The target is a non-heme iron oxygenase ferredoxin subunit from unclassified Nitrososphaerota, possibly a single domain of it: MRGVAEWTRACGTGEAAEGSPTAVTCAGRRMVILREGDRVYAADAACTHADADLSGGFVAPGAGPGGEPGIRCPLHLSVFELGRGVPLNPPAERPVAVYPAKIDGDSVYVEA

The starting antibody Fv, numbered sequentially along each chain, is: VH: EVKLLESGGGLVQPGGSQKLSCAASGFTFRKYFMSWVRQAPGKGLEWIGEISPYYGYTNYTPSLKDKFIISRDNAKNTLYLQMSKVRSEDTALYYCARLPIADEGYWGQGTTLTVSS VL: DIVMTQAAFSNPVTLGTSASISCRSSKSSLGEGYPGLLYWYLQKPGQSPQLLIYQLSKRASGVPDRFSSSGSGTDFTLRISRVEAEDVGVYYCAQLSQNLITFGGGTKLEIK

Backbone model:
Amino acid sequence: MRGVAEWTRACGTGEAAEGSPTAVTCAGRRMVILREGDRVYAADAACTHADADLSGGFVAPGAGPGGEPGIRCPLHLSVFELGRGVPLNPPAERPVAVYPAKIDGDSVYVEA
Amino acid sequence: EVKLLESGGGLVQPGGSQKLSCAASGFTFRKYFMSWVRQAPGKGLEWIGEISPYYGYTNYTPSLKDKFIISRDNAKNTLYLQMSKVRSEDTALYYCARLPIADEGYWGQGTTLTVSS
Amino acid sequence: DIVMTQAAFSNPVTLGTSASISCRSSKSSLGEGYPGLLYWYLQKPGQSPQLLIYQLSKRASGVPDRFSSSGSGTDFTLRISRVEAEDVGVYYCAQLSQNLITFGGGTKLEIK
Repeated sequence: MRGVAEWTRACGTGEAAEGSPTAVTCAGRRMVILREGDRVYAADAACTHADADLSGGFVAPGAGPGGEPGIRCPLHLSVFELGRGVPLNPPAERPVAVYPAKIDGDSVYVEA
Repeated sequence: EVKLLESGGGLVQPGGSQKLSCAASGFTFRKYFMSWVRQAPGKGLEWIGEISPYYGYTNYTPSLKDKFIISRDNAKNTLYLQMSKVRSEDTALYYCARLPIADEGYWGQGTTLTVSS
Repeated sequence: DIVMTQAAFSNPVTLGTSASISCRSSKSSLGEGYPGLLYWYLQKPGQSPQLLIYQLSKRASGVPDRFSSSGSGTDFTLRISRVEAEDVGVYYCAQLSQNLITFGGGTKLEIK
């Protein structure tokens, strides 16, 4: 039931390595966490084209319109910018879901 | 049919600047990452970098990033490579390419830049 | 920094026999659960490069089944069964890693 979004602990801050996506299960959903310094981004783990695991993908810094990072899917190489989850190139055509995320103390929280 | 046609090569003096173009057709250009790759005479392929389809995010081979600027004009279906402070080592055949695509790769015929004395 | 190493020349082969071309990466491209992002290209004399193999072992469209590729860790091999005269050219391996494409130095296939 998702009537009210709640902040759920996704991982420790030290578990979210910079420069690579981190796989987590948060609020019963497979997600990826991407950390850039004090900023953190969260998205569904499944690429919308062929369900490849985005935690195996490659970071594309500054890919999004507001300077947000992206993740290049490791299977067919679509890049998803993590501001709105929009794919920048085919074959993916639909966005991945993105979630508000924050660092609070030594933990990463996601609002799902 | 995907077509990529490079132009703007030729003879350039050392220390000069040059801008290469690549005209694209046969696909929806604004939806694809585009790359530049060069090949010096008798040498192998060297990936220079890429540019994203929408927001102009660029990514370069680290040793080359201060020499090249990749840009695009989606209204004209054209990819550009701006070079500055060229040296004899920049003499090469410059390819426009749509890379990497999982089961496809498209390359132009290349345009030759020659840096003279 | 990733370096892809190839010998500059293959052993010369007789038409109709098999050839092997080796490529070694300074960093493994294989991730868990996904094929390596390793590619093979052929550049025939006077032509632009053409894609032969993607994702370590998959043949690109129109590439005959006498081309195959395998490998693990950092060592990769392209095999050409029943070599034909049209197979002459320079073979490049390439790796997509850390969002960068790195080509090997190329291996020239020679016919006896």

None of these binders has been made or tested, and all structures and binding effects are predictions.

VH Glu50Leu/VL Asn99Met is predicted to compromise binding severely relative to the starting design, the initial parent. In the parent, VH Glu50 in CDR-H2 forms a salt bridge with target Arg72, while VL Asn99 in CDR-L3 hydrogen-bonds to the same arginine and to the backbone of target Val59. The variant has no reliable binding pose. Hydrophobic side chains here probably leave the arginine without polar partners, though the damage cannot be divided between the substitutions. The parent stays.

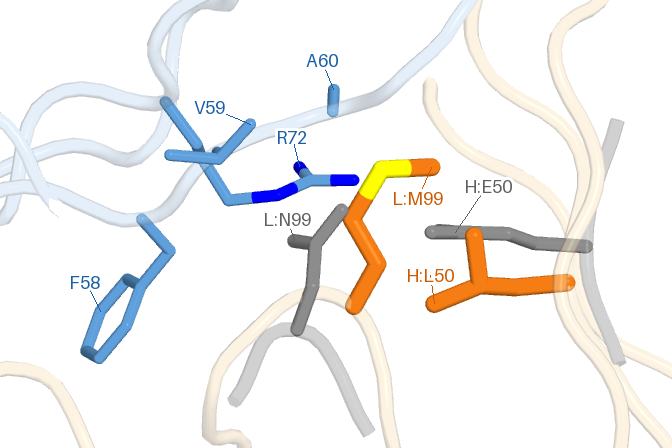
VL Asn99Met and VH Glu50Leu are laid onto the parent's pose near target Phe58, Val59 and Arg72, with old side chains gray, new ones orange and target residues blue. Here and below, any dashes link polar atoms that lie close in one sampled model; the text counts only contacts that most of the models share.

The VH Tyr32Leu/Phe33Asp/Pro53Asp variant is expected to engage the target far less strongly than the parent. In CDR-H1, Tyr32 rests on target Pro90 and Phe33 on target Val79 and Asn89, while Pro53 in CDR-H2 meets target Leu88 and Asn89. The variant cannot be placed with confidence and is dropped. Pressing carboxylates against this largely nonpolar patch would cost hydration with little in return, a plausible but unisolated cause.

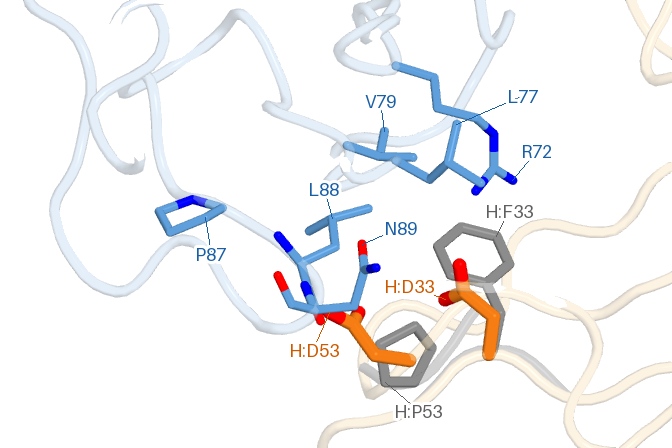
VH Phe33Asp and Pro53Asp are overlaid on the parent's pose beside target Val79, Leu88 and Asn89.

In the VL Tyr34Asp variant, predicted recognition of the target is much poorer. This CDR-L1 tyrosine lies against target Ala52, Asp53 and Pro74 and hydrogen-bonds to the Asp53 backbone. With aspartate, no dependable pose emerges. The short side chain probably cannot replace the ring's surface or reach, and it brings negative charge toward an acidic residue. Tyrosine is kept.

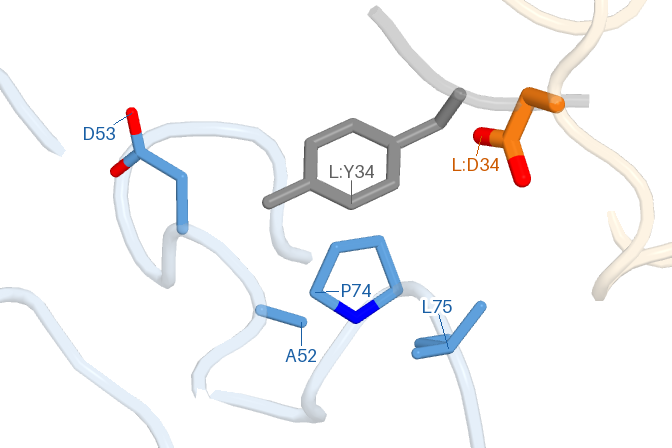
VL Tyr34Asp is shown with target Ala52, Asp53, Pro74 and Leu75.

VH Ile101Val/VL Glu32Gly is classed as affinity-enhancing by prediction. Neither original residue holds a steady contact. Afterward, VH Val101 in CDR-H3 grazes target Leu77, VL Gly32 in CDR-L1 grazes target Gly56, and VL Leu96 gains packing against target Phe58. Trimming side chains at the rim may let the loops settle closer, but such light contacts leave the cause uncertain. This variant becomes the parent.

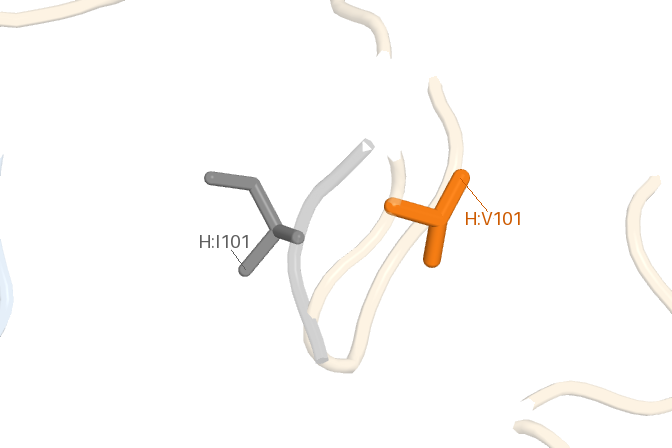
VH Ile101Val is shown with no target residue near enough to draw.

VH Tyr55Met/Tyr57Asn appears to weaken modelled binding. These CDR-H2 tyrosines cover a target loop rich in glycine and proline: Tyr55 meets Pro65 as well as nearby Leu88, and Tyr57 lies along Ala60 through Ala63. Met55 only brushes target Gly62 and Ala63, while Asn57 hydrogen-bonds to the target Pro61 backbone. VH Tyr54 and VL Gln55 gain packing, but VH Pro100 loses target Arg72 and Leu77, and VL Leu37 also loses Leu77. The new contacts seem not to repay the lost ones, and the parent stands.

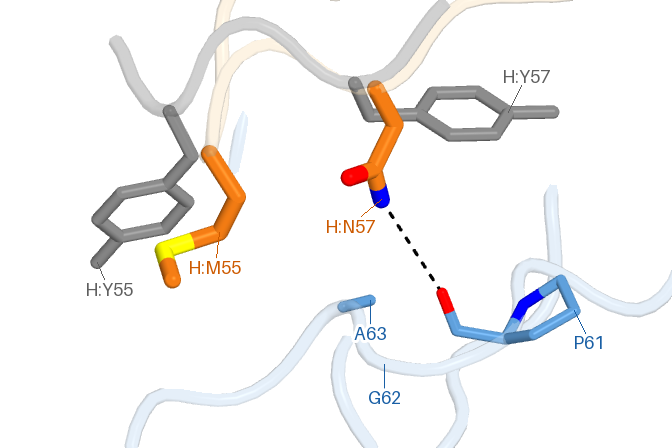
VH Tyr57Asn and Tyr55Met appear by target Pro61, Gly62 and Ala63, with the parent laid onto the new pose.

The VH Pro100Met variant is predicted to engage the target far more strongly than the parent. Proline at this CDR-H3 position touches target Arg72 and Leu77, whereas methionine packs against Arg72 alone, so the contacts do not explain the gain. A flexible, nonpolar chain may fit better along the arginine, or removing proline may relax the loop. Met100 is carried forward.

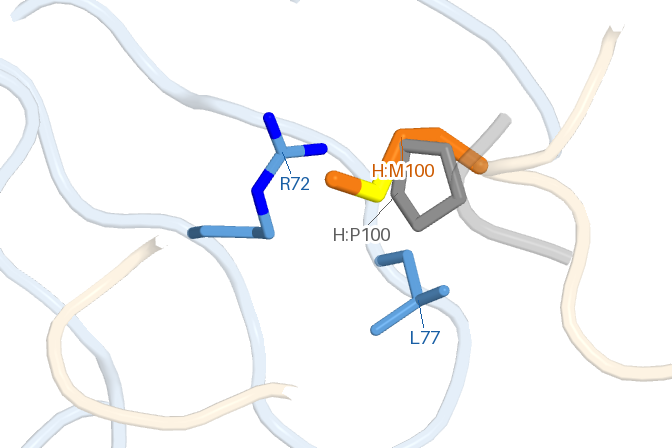
VH Pro100Met is shown beside target Arg72 and Leu77.

With VH Tyr55Ile/VL Tyr34Trp, computed recognition is much poorer. VH Ile55 gives up target Pro65 and Leu88 and merely skims Ala63 and Gly64. VL Trp34 keeps target Asp53 and Pro74 and reaches Gly56, but loses Ala52, Leu75 and the backbone hydrogen bond. VH Phe33 also slips off target Leu88. The larger indole seems a poor stand-in for the phenol, although either substitution could be responsible. Neither is retained.

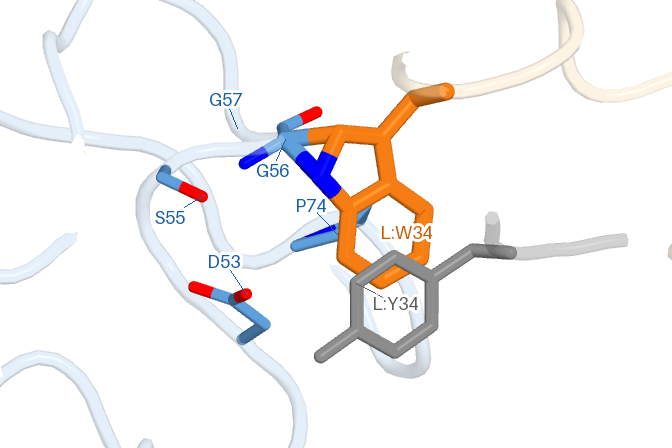
VL Tyr34Trp is shown near target Asp53, Gly56 and Pro74, with the parent laid onto the new pose.

VH Tyr55Leu/VL Tyr34Phe falls in the affinity-reducing class, as modelled. VH Leu55 contacts target Gly64 and Pro65 but not Leu88. VL Phe34, lacking only the hydroxyl, loses the hydrogen bond to target Asp53 and holds on to Pro74 alone. VH Phe33 loses target Leu88, and VH Tyr57 loses target Gly62. The hydroxyl may anchor the VL ring across its patch, though the accompanying substitution prevents a firm assignment. The parent is unchanged.

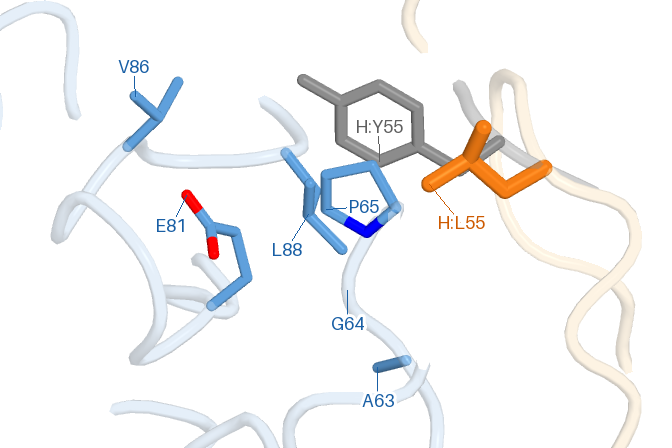
VH Tyr55Leu is shown among target Gly64, Pro65 and Leu88.

VL Leu30Ser appears to be neutral for predicted binding. Neither side chain at this CDR-L1 position makes steady contact, which probably explains why a change in both size and polarity matters so little. The parent keeps leucine.

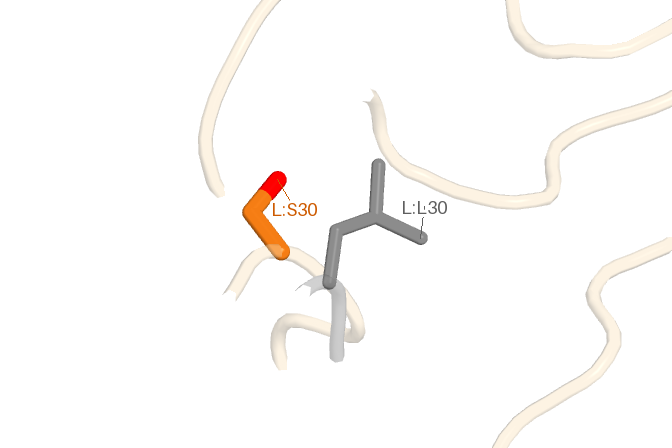
VL Leu30Ser is shown with no target residue within drawing range.

The VH Tyr57Ser variant is computed to engage the target less strongly than the parent. Serine exchanges the ring's packing along target Ala60 through Ala63 for a hydrogen bond to the Gly62 backbone, and VH Phe33 loses target Leu88. As with asparagine earlier, a small polar residue finds the exposed backbone, but this single substitution suggests that broad coverage of the loop is worth more. Tyr57 remains.

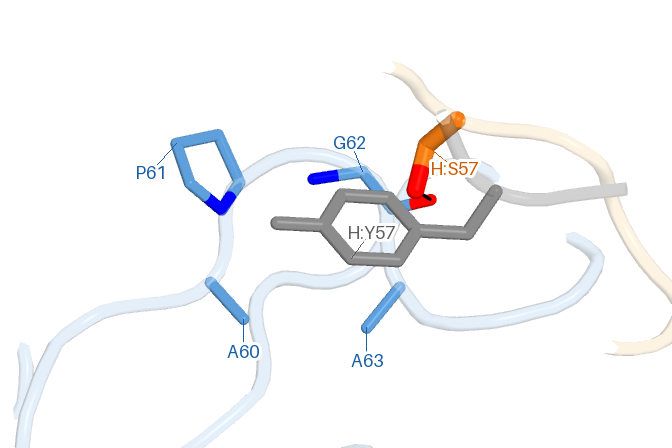
VH Tyr57Ser is shown along target Ala60, Pro61, Gly62 and Ala63.

In the VH Phe33Leu/Ser52Asn variant, recognition is expected to be far poorer. Phe33 spans target Val79, Leu88 and Asn89, whereas leucine makes only glancing contact with Arg72. Asn52 in CDR-H2 packs against target Leu88, which serine just grazes, and VH Tyr55 gains target Glu81. In CDR-H3, however, Met100 loses target Arg72 and Ala102 loses target His76. Removing the ring may unseat the heavy chain, although Asn52 could contribute. The variant is set aside.

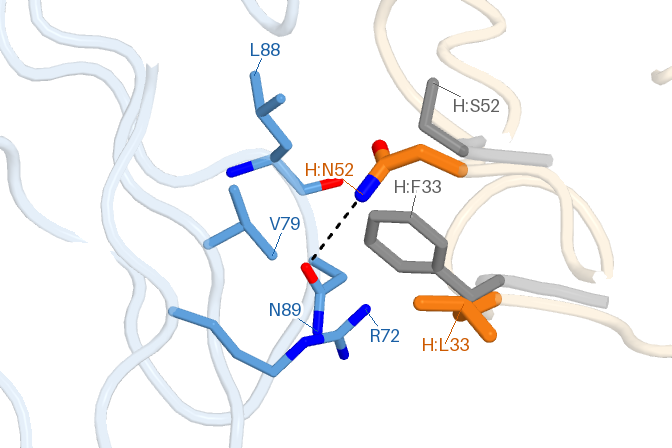
VH Phe33Leu and Ser52Asn are shown with target Arg72, Val79, Leu88 and Asn89.

The prediction for VL Asn99Tyr is a large reduction in affinity. In this parent, asparagine lies against target Phe58 and hydrogen-bonds to Arg72. Tyrosine does neither and meets target Pro61 instead, while VH Phe33 and Tyr54 both lose target Leu88. The site seems to need a compact polar partner for the arginine, consistent with the earlier variant containing Met99. Asparagine stays.

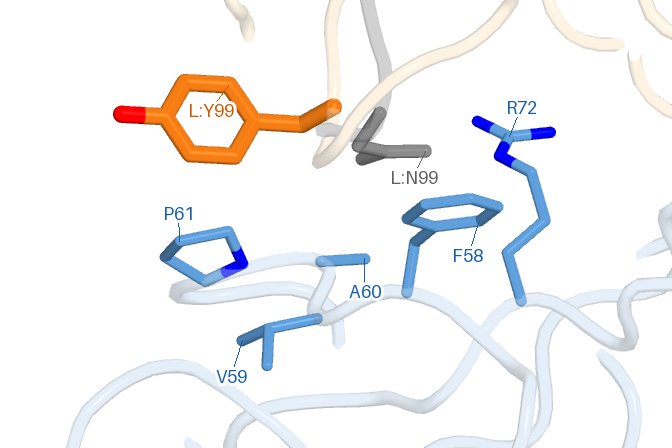
VL Asn99Tyr is shown near target Phe58, Pro61 and Arg72.

VH Ser52Phe/Tyr55Asn/VL Gly31Tyr is predicted to compromise binding heavily. VH Phe52 trades a light touch on target Leu88 for packing on Ala60 and Ala63. VH Asn55 leaves target Pro65 and Leu88 and hydrogen-bonds to the backbone of Gly62 through Gly64. VL Tyr31 in CDR-L1 presses on target Gly56, which glycine only skims, and bonds to the Gly57 backbone. Meanwhile, VH Tyr57 loses target Gly62 and Ala63, and VH Phe33 shifts from target Leu88 to Arg72. The added bulk may disturb the existing fit, but no single cause is isolated. The parent is retained.

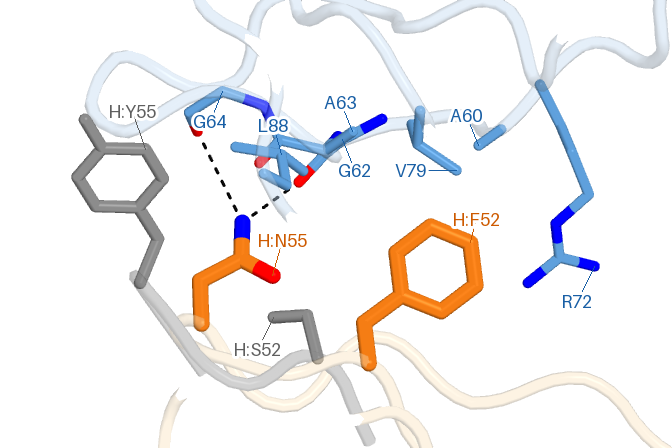
VH Tyr55Asn and Ser52Phe are shown around target Ala60, Gly62, Ala63 and Gly64.

The VH Ala102Pro/Gly105Thr variant is modelled as engaging the target more strongly than the parent. Both positions are in CDR-H3. Proline packs against target His76 just as alanine does, and residue 105 has no steady contact in either form. The contacts therefore offer no explanation, though both substitutions restrict the backbone and might hold the loop in a useful shape. Both enter the parent.

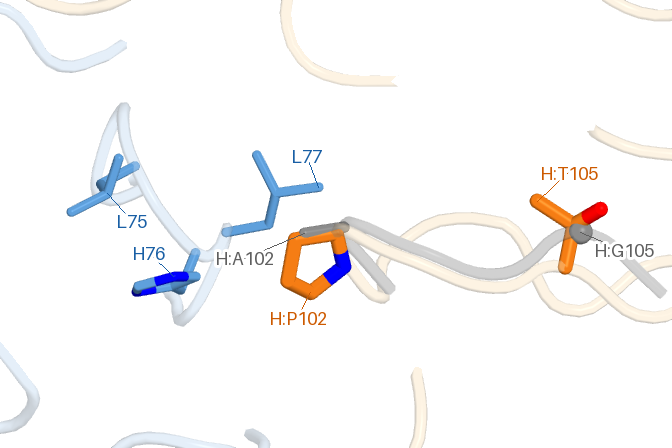
VH Ala102Pro and Gly105Thr are shown with target Leu75, His76 and Leu77.

For VL Leu96Glu/Gln98Ile, predicted recognition is much poorer. In CDR-L3, Leu96 sits against target Phe58 and Leu77, and Gln98 lightly touches Phe58. The variant yields no trustworthy pose and is discarded. Burying a charge against those hydrophobic residues is the likelier problem, but Ile98 is not examined separately.

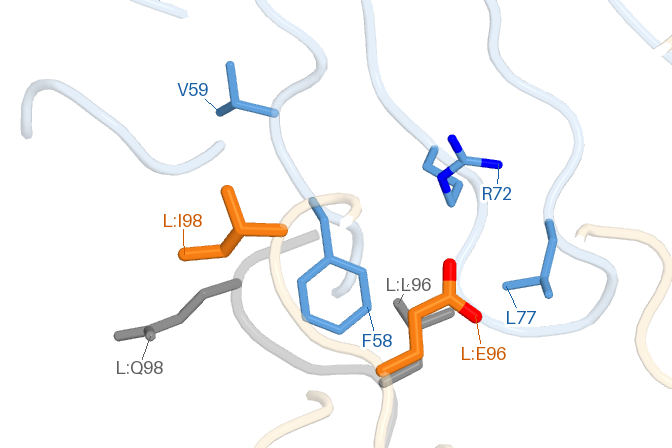
VL Leu96Glu and Gln98Ile are shown near target Phe58 and Leu77.

VH Arg30Lys/Tyr55Gly/Val101Gln is computed to be affinity-enhancing. Residue 30 in CDR-H1 stays out of steady contact, and Gln101 grazes target Leu77 as valine does. Gly55 surrenders the tyrosine's packing on target Gly64, Pro65 and Leu88, but VH Ser52 gains target Ala63 and VH Tyr54 gains target Pro65. VH Phe33 moves from target Leu88 to Arg72, and VL Leu96 loses target Phe58. Glycine may let CDR-H2 turn so that its neighbors take over, though the credit belongs to the combination. Tyr55 is thus dispensable in this setting, as is the Phe33 contact with Leu88. All three substitutions are carried forward.

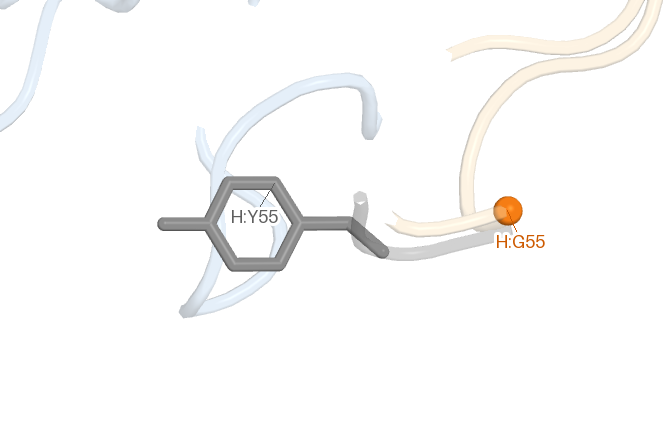
VH Tyr55Gly is shown with the parent laid onto the new pose and no target residue close enough to draw.

VH Lys31Trp/Tyr57Phe appears to impair predicted binding severely. Trp31 in CDR-H1 brushes target Leu88, Asn89 and Pro90 just as lysine does, and Phe57 preserves the packing on target Ala60, Pro61 and Ala63. The only contact lost is between VH Ser52 and target Ala63, which hardly explains so large a decline. Either the added bulk or the missing hydroxyl could matter. The parent stays.

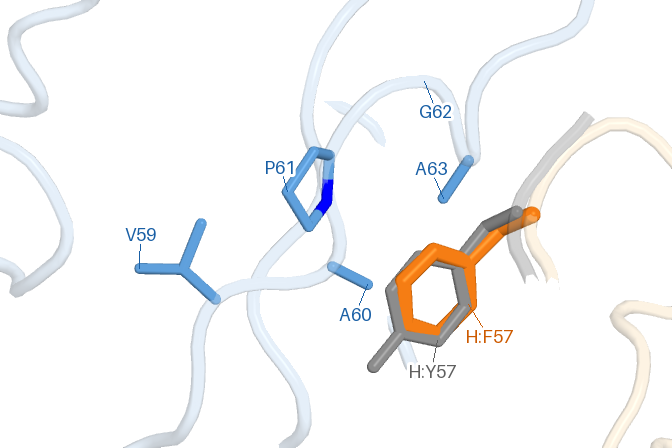
VH Tyr57Phe is shown beside target Ala60, Pro61 and Ala63.

The best design overall carries VH Arg30Lys/Tyr55Gly/Pro100Met/Ile101Gln/Ala102Pro/Gly105Thr and VL Glu32Gly. It has a confidently modelled interface and is predicted to bind far better than the starting design: VH: EVKLLESGGGLVQPGGSQKLSCAASGFTFKKYFMSWVRQAPGKGLEWIGEISPYGGYTNYTPSLKDKFIISRDNAKNTLYLQMSKVRSEDTALYYCARLMQPDETYWGQGTTLTVSS VL: DIVMTQAAFSNPVTLGTSASISCRSSKSSLGGGYPGLLYWYLQKPGQSPQLLIYQLSKRASGVPDRFSSSGSGTDFTLRISRVEAEDVGVYYCAQLSQNLITFGGGTKLEIK

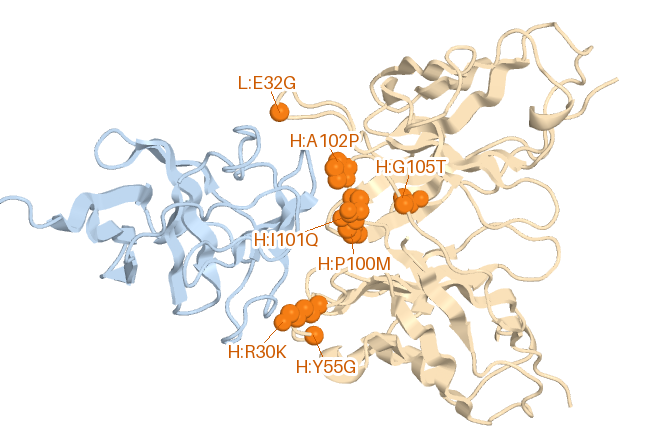
The final complex is shown with the target pale blue, the binder pale orange and side chains that differ from the start as orange spheres.

The predictions favor a binder that surrounds target Arg72 with both polar and nonpolar partners: an acid at VH 50, a compact amide at VL 99, and packing from VH Phe33 and Met100. Methionine at VH 100 is the clearest individual gain. Target Phe58 and Leu77 suit hydrophobic side chains, supplied by VL Leu37 and Leu96.

On the surrounding surface, the models favor aromatic rings. VL Tyr34 covers target Ala52, Asp53, Pro74 and Leu75 while bonding to the Asp53 backbone, VH Tyr57 lies along the loop from target Ala60 to Ala63, and VH Phe33 covers target Val79 and Asn89. Glycine at VH 55 and VL 32 and proline at VH 102 are favored too, though only within combinations.

The predictions argue against placing carboxylates on the nonpolar patches, removing the arginine's polar partners, or exchanging the rings at VH 57 and VL 34 for small polar residues. Enlarging VH Ser52 also occurs only in variants with much weaker predicted binding, always alongside other substitutions.